# Designing a nanobody against an acyl carrier protein

The target is an acyl carrier protein from Ruminococcus gnavus.

Target sequence: MRYRNMEIENEIRKIVCSHVDVVLDPDKIQNNGTFDLLGINSINFIRIIIELEEKYSCEFDIDMLSFDAYPNFGEFVKYVKSIVPEN

Starting nanobody, numbered sequentially along the chain: EVQLQASGGGLVQAGGSLRLSCAASGSIFYIAAMAWYRQSPGKERELVAKSTERRTTYADSVKGRFTISNDAAKNTVDLQMNSLKPEDTAVYYCNAEVIREIGGQLYRADVWGQGTQVTVSS

Predicted complex (target, then binder):
């Protein structure tokens, strides 16, 4: 369980970085960092969501499609972990 | 509203080729996927090919013969069908998984075009 949770978090970090220009190192995204400081906008955020949904065969709740729904990166990671199917 | 317009069907002899085209229009925030499905009489609708930003998927029965391609600038998806067989005879449907924006909020929609008949004679 803990190993799988770290693997999911690492994948989220990689996917986020692949859609933004501001952060080049996934490990440097701070959990308390806000999405506007990462160069996230509505378009690249939806692209991140769609990639995560495709990878993990999950679907975000309708209220969770806007980056405004997440106080920071850590809360985004927590939400994604909550909707990824368990083994 | 989002509309899908499909075209390019028809009658062709076995071994022939057809190209289907589908255009999406309307209030679209983002297109997450575009796909082609087909349905023969008495059978369930089946996925033929699907295209996302990163991935293309084909039904096993069409791999190597059909090619899906998209043009993001025109919101179109095409299906090039080569080496057609009588068993490819079906009504072909375009599908799009879209994100719409209504009143400042985002919504998912699964949109279908009208079918276009493809008939492959032996």
């Amino acid at each position: 369980m803990r190993y799988r949770n770290m693997e999911i978090e690492n994948e989220i970090r990689k996917i986020v970085c692949s859609h933004v220009d501001v952060v080049l190192d996934p490990d440097k995204i701070q959990n308390n960092g806000t999405f506007d400081l990462l160069g996230i906008n509505s378009i690249n955020f939806i692209r991140i969501i769609i990639e995560l949904e495709e990878k993990y065969s999950c679907e975000f709740d309708i209220d969770m499609l806007s980056f405004d729904a997440y106080p920071n990166f850590g809360e985004f990671v927590k939400y994604v972990k909550s909707i990824v199917p368990e083994n | 509203e989002v509309q899908l317009q499909a075209s390019g069907g028809g009658l062709v002899q076995a071994g022939g080729s057809l190209r289907l085209s589908c255009a999406a229009s309307g209030s679209i925030f983002y297109i997450a996927a575009m796909a082609w499905y087909r349905q023969s009489p008495g059978k369930e609708r089946e996925l033929v090919a699907k295209s996302t930003e990163r991935r293309t998927t084909y039904a096993d029965s069409v791999k190597g013969r059909f090619t899906i391609s998209n043009d993001a600038a025109k919101n179109t998806v095409d299906l090039q069908m080569n080496s057609l067989k009588p068993e490819d005879t079906a009504v072909y449907y375009c599908n799009a998984e879209v994100i719409r924006e209504i009143g400042g909020q985002l919504y998912r929609a699964d949109v279908w075009g009208q079918g276009t008949q493809v008939t492959v004679s032996s």

Every structure here is computed, and every verdict on binding is a prediction from a modelled interface, not a measurement.

## Tyr30 to Val, Leu106 to Lys

The binder's Tyr30, in CDR1, lies against target Ile46 and Arg47, while its Leu106, in CDR3, meets target Ile46 and Leu65. Is a candidate with Val30 and Lys106 an upgrade over the start?

Prediction: No, it's a downgrade. Val30 no longer reaches Arg47, and Lys106 brings a charge beside the same hydrophobic partners. Either could outweigh a new hydrogen bond from binder Arg54 to target Ser18. The start remains the current lead.

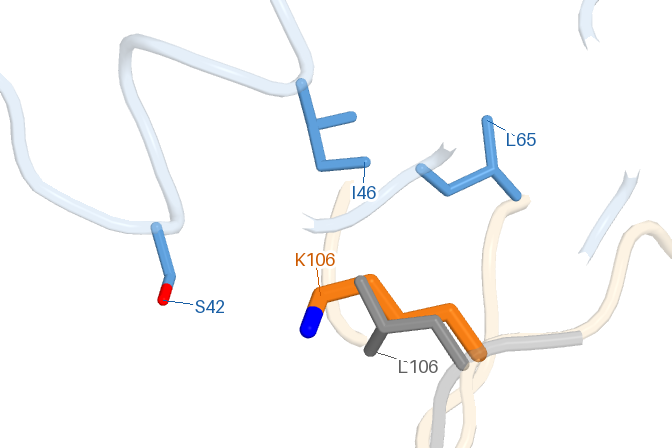
Leu106 to Lys near target Ser42, Ile46 and Leu65, with the old side chain gray, the new one orange and target residues blue. Here and below, any dashes link polar atoms that lie close in one sampled model; the text counts only contacts that most of the models share.

## Glu53 to Asp, Arg54 to Ile, Thr57 to Ser

In CDR2, binder Glu53 and Arg54 lie against target Arg47 and Glu51 respectively, forming salt bridges. Thr57 has no steady contact. How would binding shift with these mutations?

Prediction: It would likely weaken. The shorter Asp53 keeps its bridge but loses the packing, Ile54 touches Glu51 without pairing charges, and Ser57 stays clear. Either loss may matter, and the candidate is dropped.

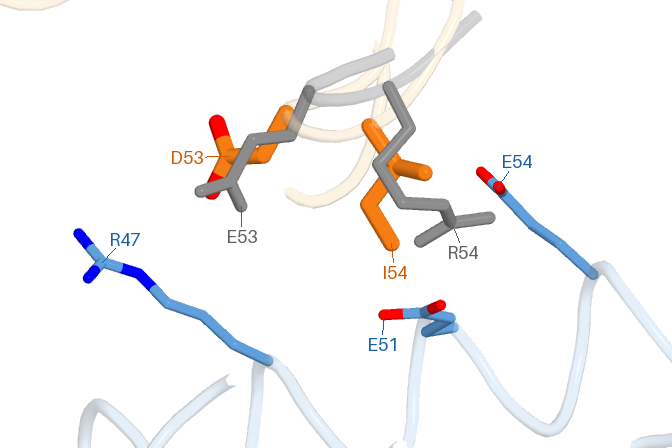
Arg54 to Ile and Glu53 to Asp, with target Arg47, Glu51 and Glu54.

## Phe29 to Pro

The binder's Phe29, in CDR1, covers target Ser42, Ile43 and Ile46. Does a proline variant gain or lose affinity?

Prediction: It loses a great deal, and no reliable bound arrangement emerges. Proline removes a broad hydrophobic ring and constrains the backbone, both plausible causes. Phe29 stays.

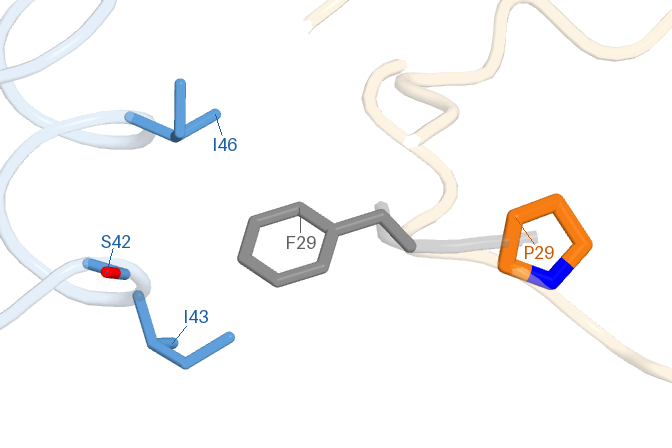
Phe29 to Pro, with target Ser42, Ile43 and Ile46.

## Thr56 to Ile, Ile102 to Val, Leu106 to Phe

Binder Thr56 in CDR2 and Ile102 in CDR3 make no lasting contact, while Leu106 touches target Ile46 and Leu65. Is this trio of mutations an upgrade?

Prediction: Yes, it's an upgrade. Phe106 rests on Leu65, and Ile56 and Val102 stay off the target. Elsewhere, binder Tyr30 reaches target Ile50, binder Thr52 hydrogen-bonds to target Glu54, and binder Ile99 meets target Ile46. The nanobody may be seated better overall, though no single mutation can take the credit. This becomes the current lead.

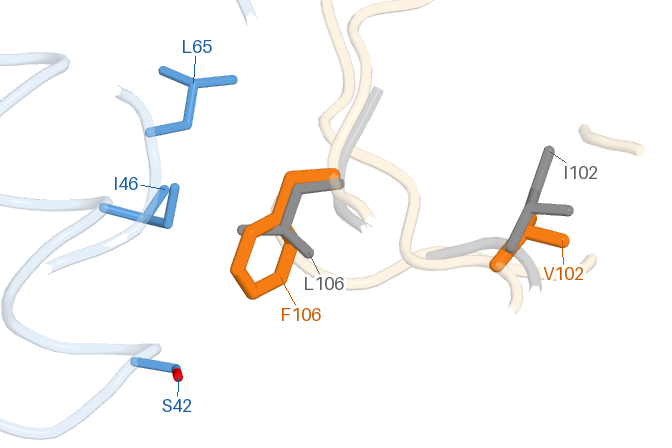
Leu106 to Phe and Ile102 to Val, with target Ser42, Ile46 and Leu65.

## Arg54 to Ile, Phe106 to Leu, Ala109 to Asp

Binder Arg54 now hydrogen-bonds to target His19 besides bridging to Glu51. Binder Phe106 touches target Leu65, and Ala109, in CDR3, has no steady partner. How would binding respond to these mutations?

Prediction: It would probably weaken. Ile54 leans on target Glu51 and Glu54 without polar bonds, and Asp109 finds no partner. Leu106 regains target Ile46 as binder Ile99 loses it, and binder Glu53 settles against target Arg47. Hydrophobic isoleucine may suit its acidic neighbours poorly, but the effects are entangled. The lead stands.

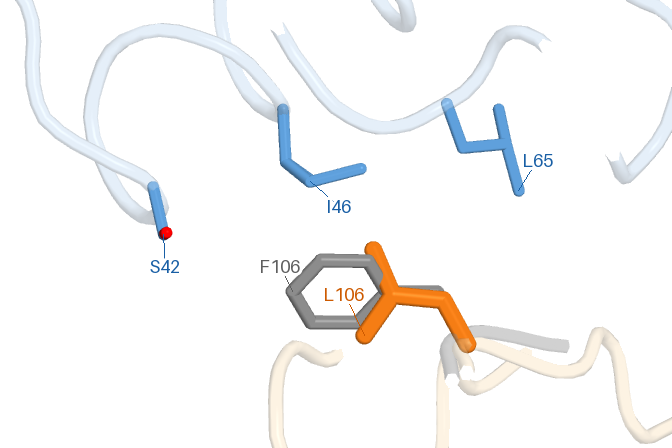
Phe106 to Leu, with target Ser42, Ile46 and Leu65.

## Tyr107 to Phe

Binder Tyr107, in CDR3, touched target Ile62 at the start but has no steady contact in the current lead. Does removing its hydroxyl gain or lose affinity?

Prediction: Neither; affinity is about conserved. Phe107 also lacks a steady partner, so the hydroxyl seems to contribute little. Tyr107 is retained.

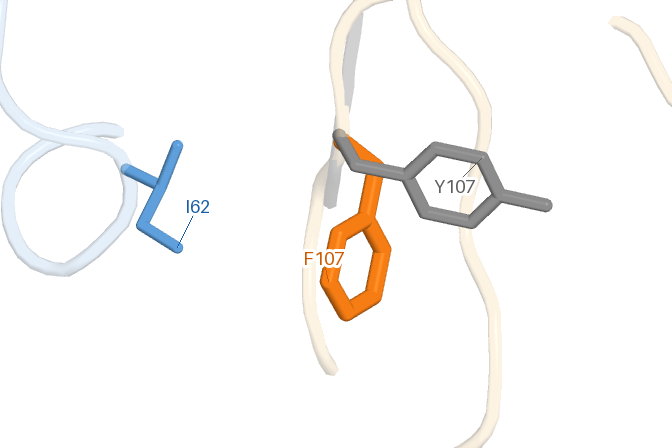
Tyr107 to Phe, with target Ile62.

## Ala32 to Pro, Thr52 to Val

Binder Ala32, in CDR1, sits against target Ile50. Binder Thr52, in CDR2, touches and hydrogen-bonds to target Glu54. Are proline and valine an upgrade here?

Prediction: No, they're a steep downgrade. Both keep their neighbours, but valine has no hydroxyl for the hydrogen bond. Binder Phe29, Tyr30 and Arg54 lose their packing against target Ile46, Ile50 and Glu51 respectively, although Tyr30 gains a hydrogen bond to target Arg47. Proline may distort CDR1, compounding the lost bond. Neither mutation is kept.

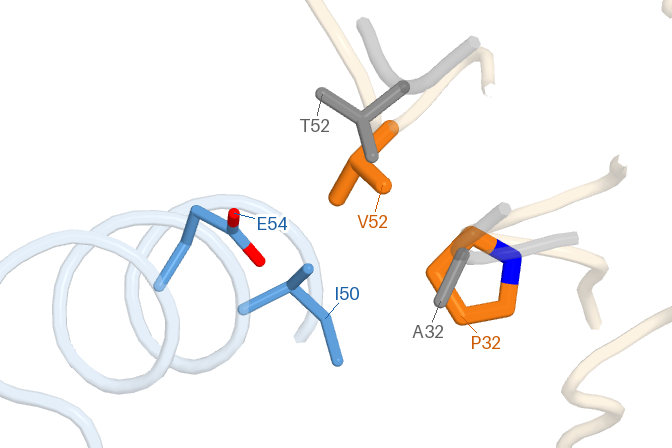
Thr52 to Val and Ala32 to Pro, with target Ile50 and Glu54.

## Arg108 to Tyr

The binder's Arg108, in CDR3, forms salt bridges with target Glu53 and Glu59, lies along Glu59 and hydrogen-bonds to the backbone of Phe60. How would binding shift with tyrosine?

Prediction: It would likely weaken sharply, and the model cannot place the binder with confidence. A neutral ring presumably cannot replace a positive group that donates hydrogen bonds in several directions. Arg108 stays.

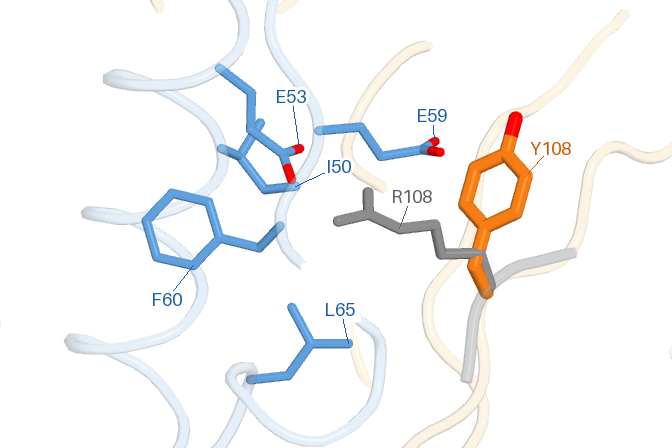
Arg108 to Tyr, laid onto the earlier design's pose, with target Ile50, Glu53, Glu59, Phe60 and Leu65.

## Glu97 to Ser, Gln105 to Arg

Neither Glu97 nor Gln105, both in the binder's CDR3, touches the target steadily. Does this variant gain or lose affinity?

Prediction: It gains affinity. Arg105 forms a salt bridge with target Asp63, while Ser97 remains out of contact. The bridge is the visible explanation, but shedding Glu97's negative charge could also help near an acidic surface. Both mutations enter the current lead.

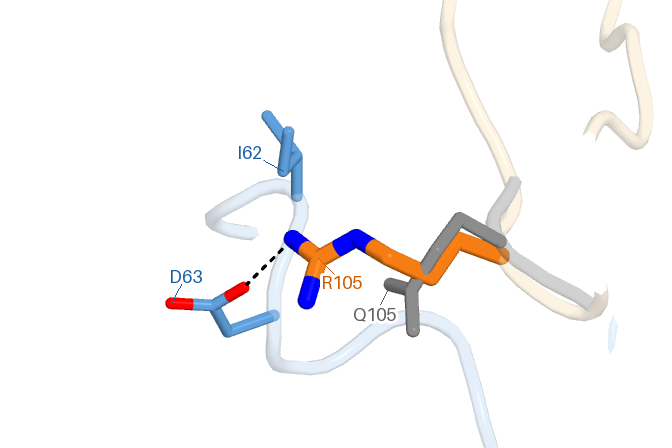
Gln105 to Arg, with target Ile62 and Asp63.

## Tyr30 to Asp, Arg105 to Tyr, Phe106 to Leu

Binder Tyr30 now spans target Ile43, Ile46, Arg47 and Ile50. Binder Arg105 pairs with target Asp63, and Phe106 meets target Ser42 and Leu65. Is this candidate an upgrade?

Prediction: No, it's a major downgrade, with no dependable model of the complex. Aspartate would put a charge among isoleucines, tyrosine cannot form the salt bridge, and leucine offers less surface. Any of these could contribute, and none is adopted.

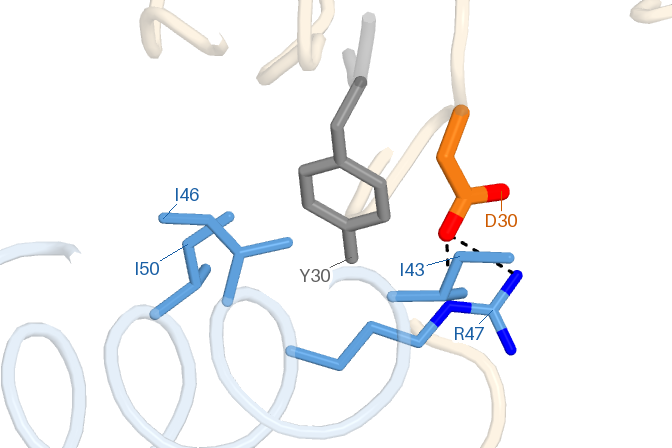
Tyr30 to Asp, with target Ile43, Ile46, Arg47 and Ile50.

## Arg54 to Gln

Binder Arg54 lies against target Glu51 and forms a salt bridge with it. How would binding shift with neutral glutamine?

Prediction: It would probably strengthen. Gln54 still touches Glu51 but gives up the bridge, so the contacts do not explain the gain. An exposed salt bridge can be worth little once the cost of shedding water is paid, and a shorter polar side chain may fit more easily. Gln54 joins the current lead.

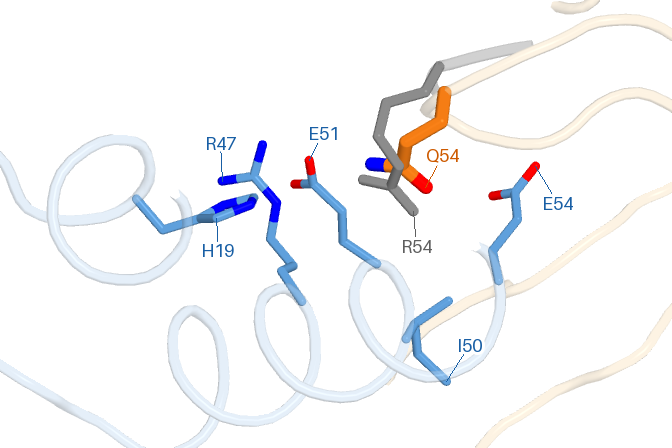
Arg54 to Gln, with target His19, Arg47, Ile50, Glu51 and Glu54.

## Phe106 to Trp

In the current lead, binder Phe106 nestles against target Ser42, Ile46 and Leu65. Does a larger ring gain or lose affinity?

Prediction: It loses heavily. Trp106 keeps Ser42 and Leu65 but leaves Ile46, suggesting that it is too bulky to settle in the same way. Phe106 stays.

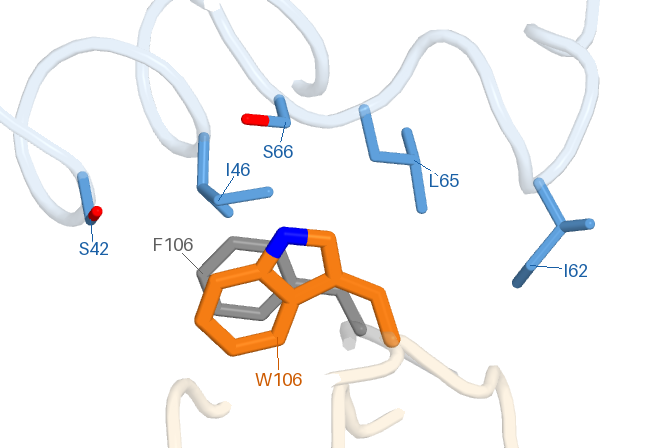
Phe106 to Trp, with target Ser42, Ile46, Ile62, Leu65 and Ser66.

## Gln54 to Arg, Phe106 to Leu

Binder Gln54 touches target Glu51, and Phe106 touches target Ser42, Ile46 and Leu65. Is restoring both starting residues an upgrade?

Prediction: No, it's a large downgrade. Arg54 recovers its bonds to Glu51 and target His19, but Leu106 misses Ser42. Binder Tyr30 loses target Ile43, and binder Thr52 no longer lies against target Glu54. Arginine alone accounted for a more modest difference, so leucine probably adds to the cost. The lead is unchanged.

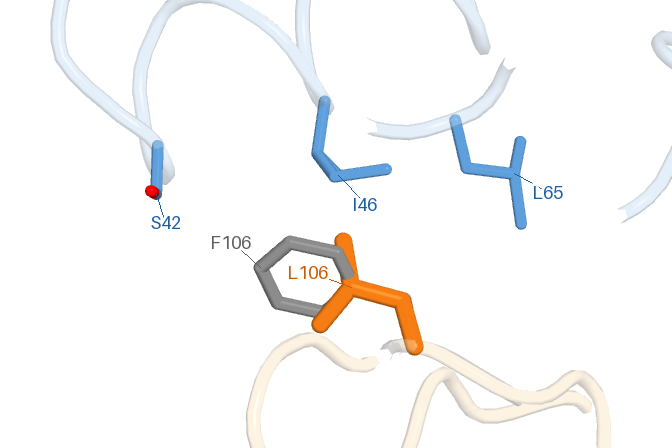
Phe106 to Leu, with target Ser42, Ile46 and Leu65.

## Phe29 to Leu, Arg105 to His

Binder Phe29 covers target Ser42, Ile43 and Ile46, and binder Arg105 bridges to target Asp63. How would binding shift with leucine and histidine?

Prediction: It would likely weaken. Leu29 holds only Ile43, which binder Tyr30 loses. His105, shorter and mostly uncharged, has no steady partner. Both reduced packing and the missing bridge probably count, and the candidate is set aside.

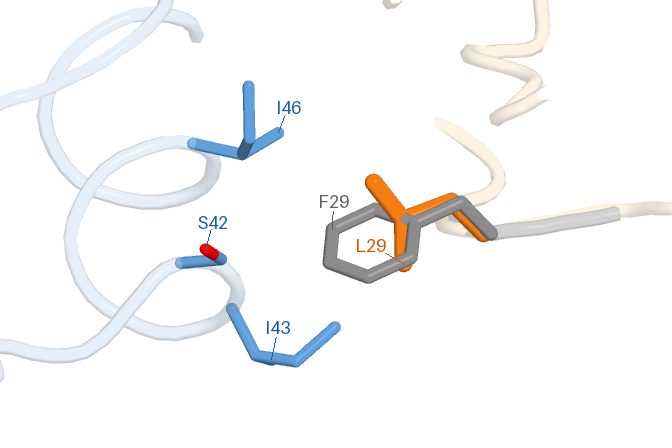
Phe29 to Leu, with target Ser42, Ile43 and Ile46.

## Ala32 to Asn, Arg55 to Lys, Arg108 to Lys

Binder Ala32 touches target Ile50, and binder Arg55, in CDR2, lies against and bridges to target Glu54. Binder Arg108 engages target Glu53, Glu59 and the Phe60 backbone. Does this variant gain or lose affinity?

Prediction: It loses much of its affinity, and its position on the target becomes uncertain. Lysine keeps the charge but lacks arginine's flat hydrogen-bonding group, while asparagine brings polar bulk to Ile50. The blame cannot be divided, and the lead stands.

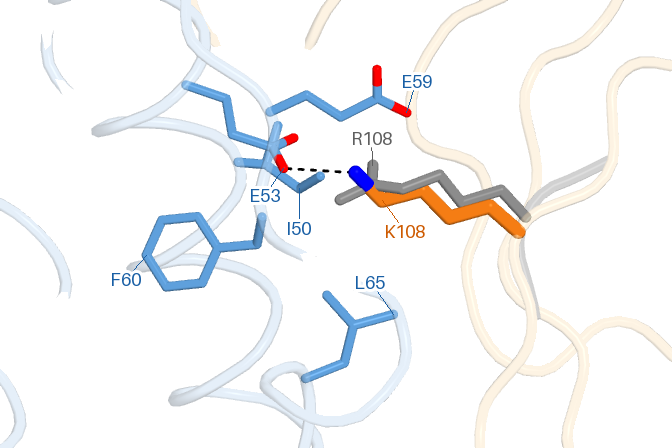
Arg108 to Lys, with target Ile50, Glu53, Glu59, Phe60 and Leu65.

## Ala32 to Phe

Binder Ala32 meets target Ile50 with just a methyl group. Is phenylalanine an upgrade?

Prediction: No, it's a severe downgrade. Phe32 touches Ile50, but binder Tyr30 no longer does. The space seems to suit a small residue, in keeping with the proline and asparagine candidates. Ala32 stays.

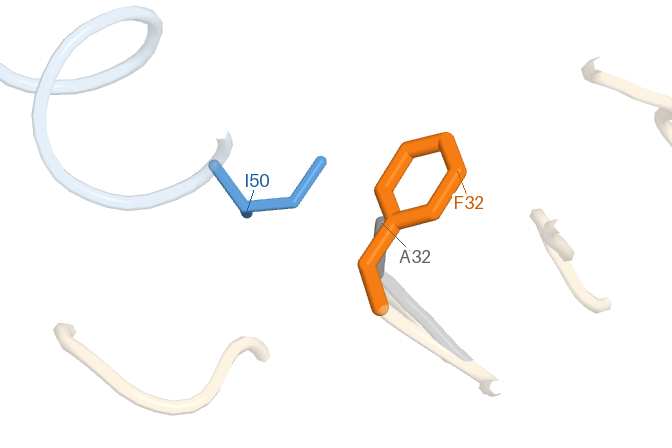
Ala32 to Phe, with target Ile50.

## Gln54 to Leu, Phe106 to Leu

Binder Gln54 rests on target Glu51, and Phe106 on target Ser42, Ile46 and Leu65. How would binding shift with leucine at both positions?

Prediction: It would probably weaken greatly. Leu54 lies against target Glu51 and Glu54 but cannot hydrogen-bond to their carboxylates. Leu106 again misses Ser42, and binder Tyr30 again loses target Ile43, hinting that Phe106 helps seat CDR1. Neither mutation is carried forward.

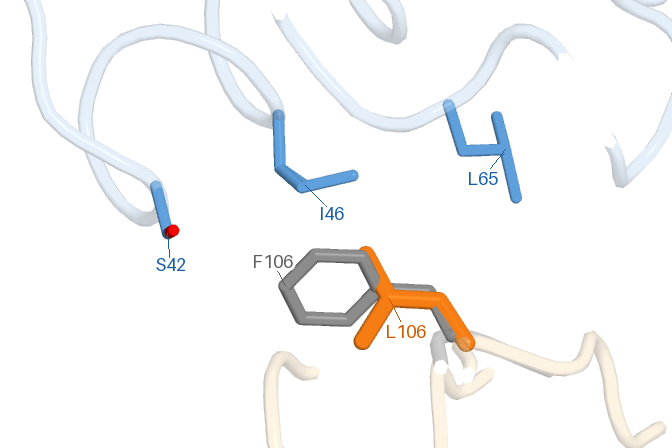
Phe106 to Leu, with target Ser42, Ile46 and Leu65.

## Phe29 to Ile

Binder Phe29 spreads across target Ser42, Ile43 and Ile46. Does the isoleucine variant gain or lose affinity?

Prediction: It loses substantially. Ile29 only grazes Ile43, and binder Tyr30 slips off that residue. As with leucine, hydrophobicity seems insufficient without the ring's reach. Phe29 stays.

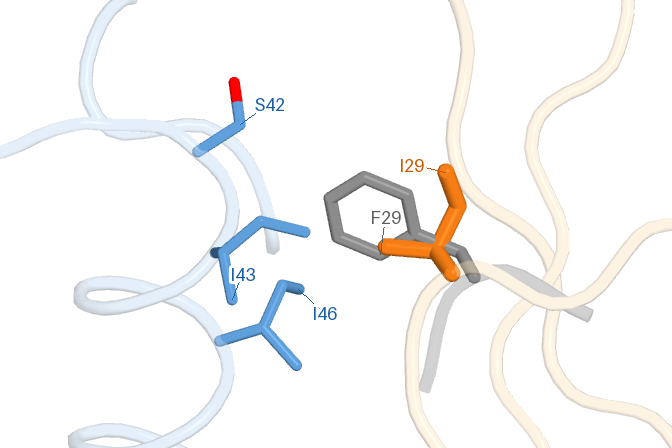
Phe29 to Ile, with target Ser42, Ile43 and Ile46.

## What this target wants from a binder

The best design is the lead formed by Arg54 to Gln, which also carries Thr56 to Ile, Glu97 to Ser, Ile102 to Val, Gln105 to Arg and Leu106 to Phe. It has a confidently modelled interface and is predicted to bind far better than the start.

Final sequence: EVQLQASGGGLVQAGGSLRLSCAASGSIFYIAAMAWYRQSPGKERELVAKSTEQRITYADSVKGRFTISNDAAKNTVDLQMNSLKPEDTAVYYCNASVIREVGGRFYRADVWGQGTQVTVSS

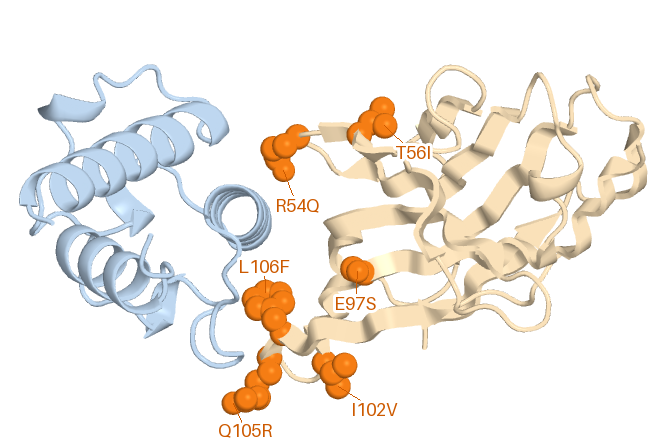
The final complex, with the target pale blue, the binder pale orange and side chains that differ from the start as orange spheres.

The predictions favor well-fitted aromatic rings over the target's hydrophobic patch of Ile43, Ile46, Ile50 and Leu65. Binder Phe29, Tyr30 and Phe106 supply them, supported by Ile99 and a small Ala32. Binder Tyr107 touches target Ile62, but its hydroxyl appears dispensable.

Around that patch, they favor arginine at binder positions 55, 105 and 108, facing target Glu54, Asp63 and the Glu53 and Glu59 pair respectively. The best design also keeps binder Thr52 hydrogen-bonded to target Glu54 and binder Glu53 paired with target Arg47. At binder position 54, neutral, polar glutamine is preferred to arginine.

They argue against proline or smaller aliphatic residues at binder position 29, extra bulk at 32, tryptophan at 106 and loss of Arg108. On less direct evidence, from combined mutations, they also discourage charges on the hydrophobic patch, leucine at 106 and hydrophobic side chains at 54.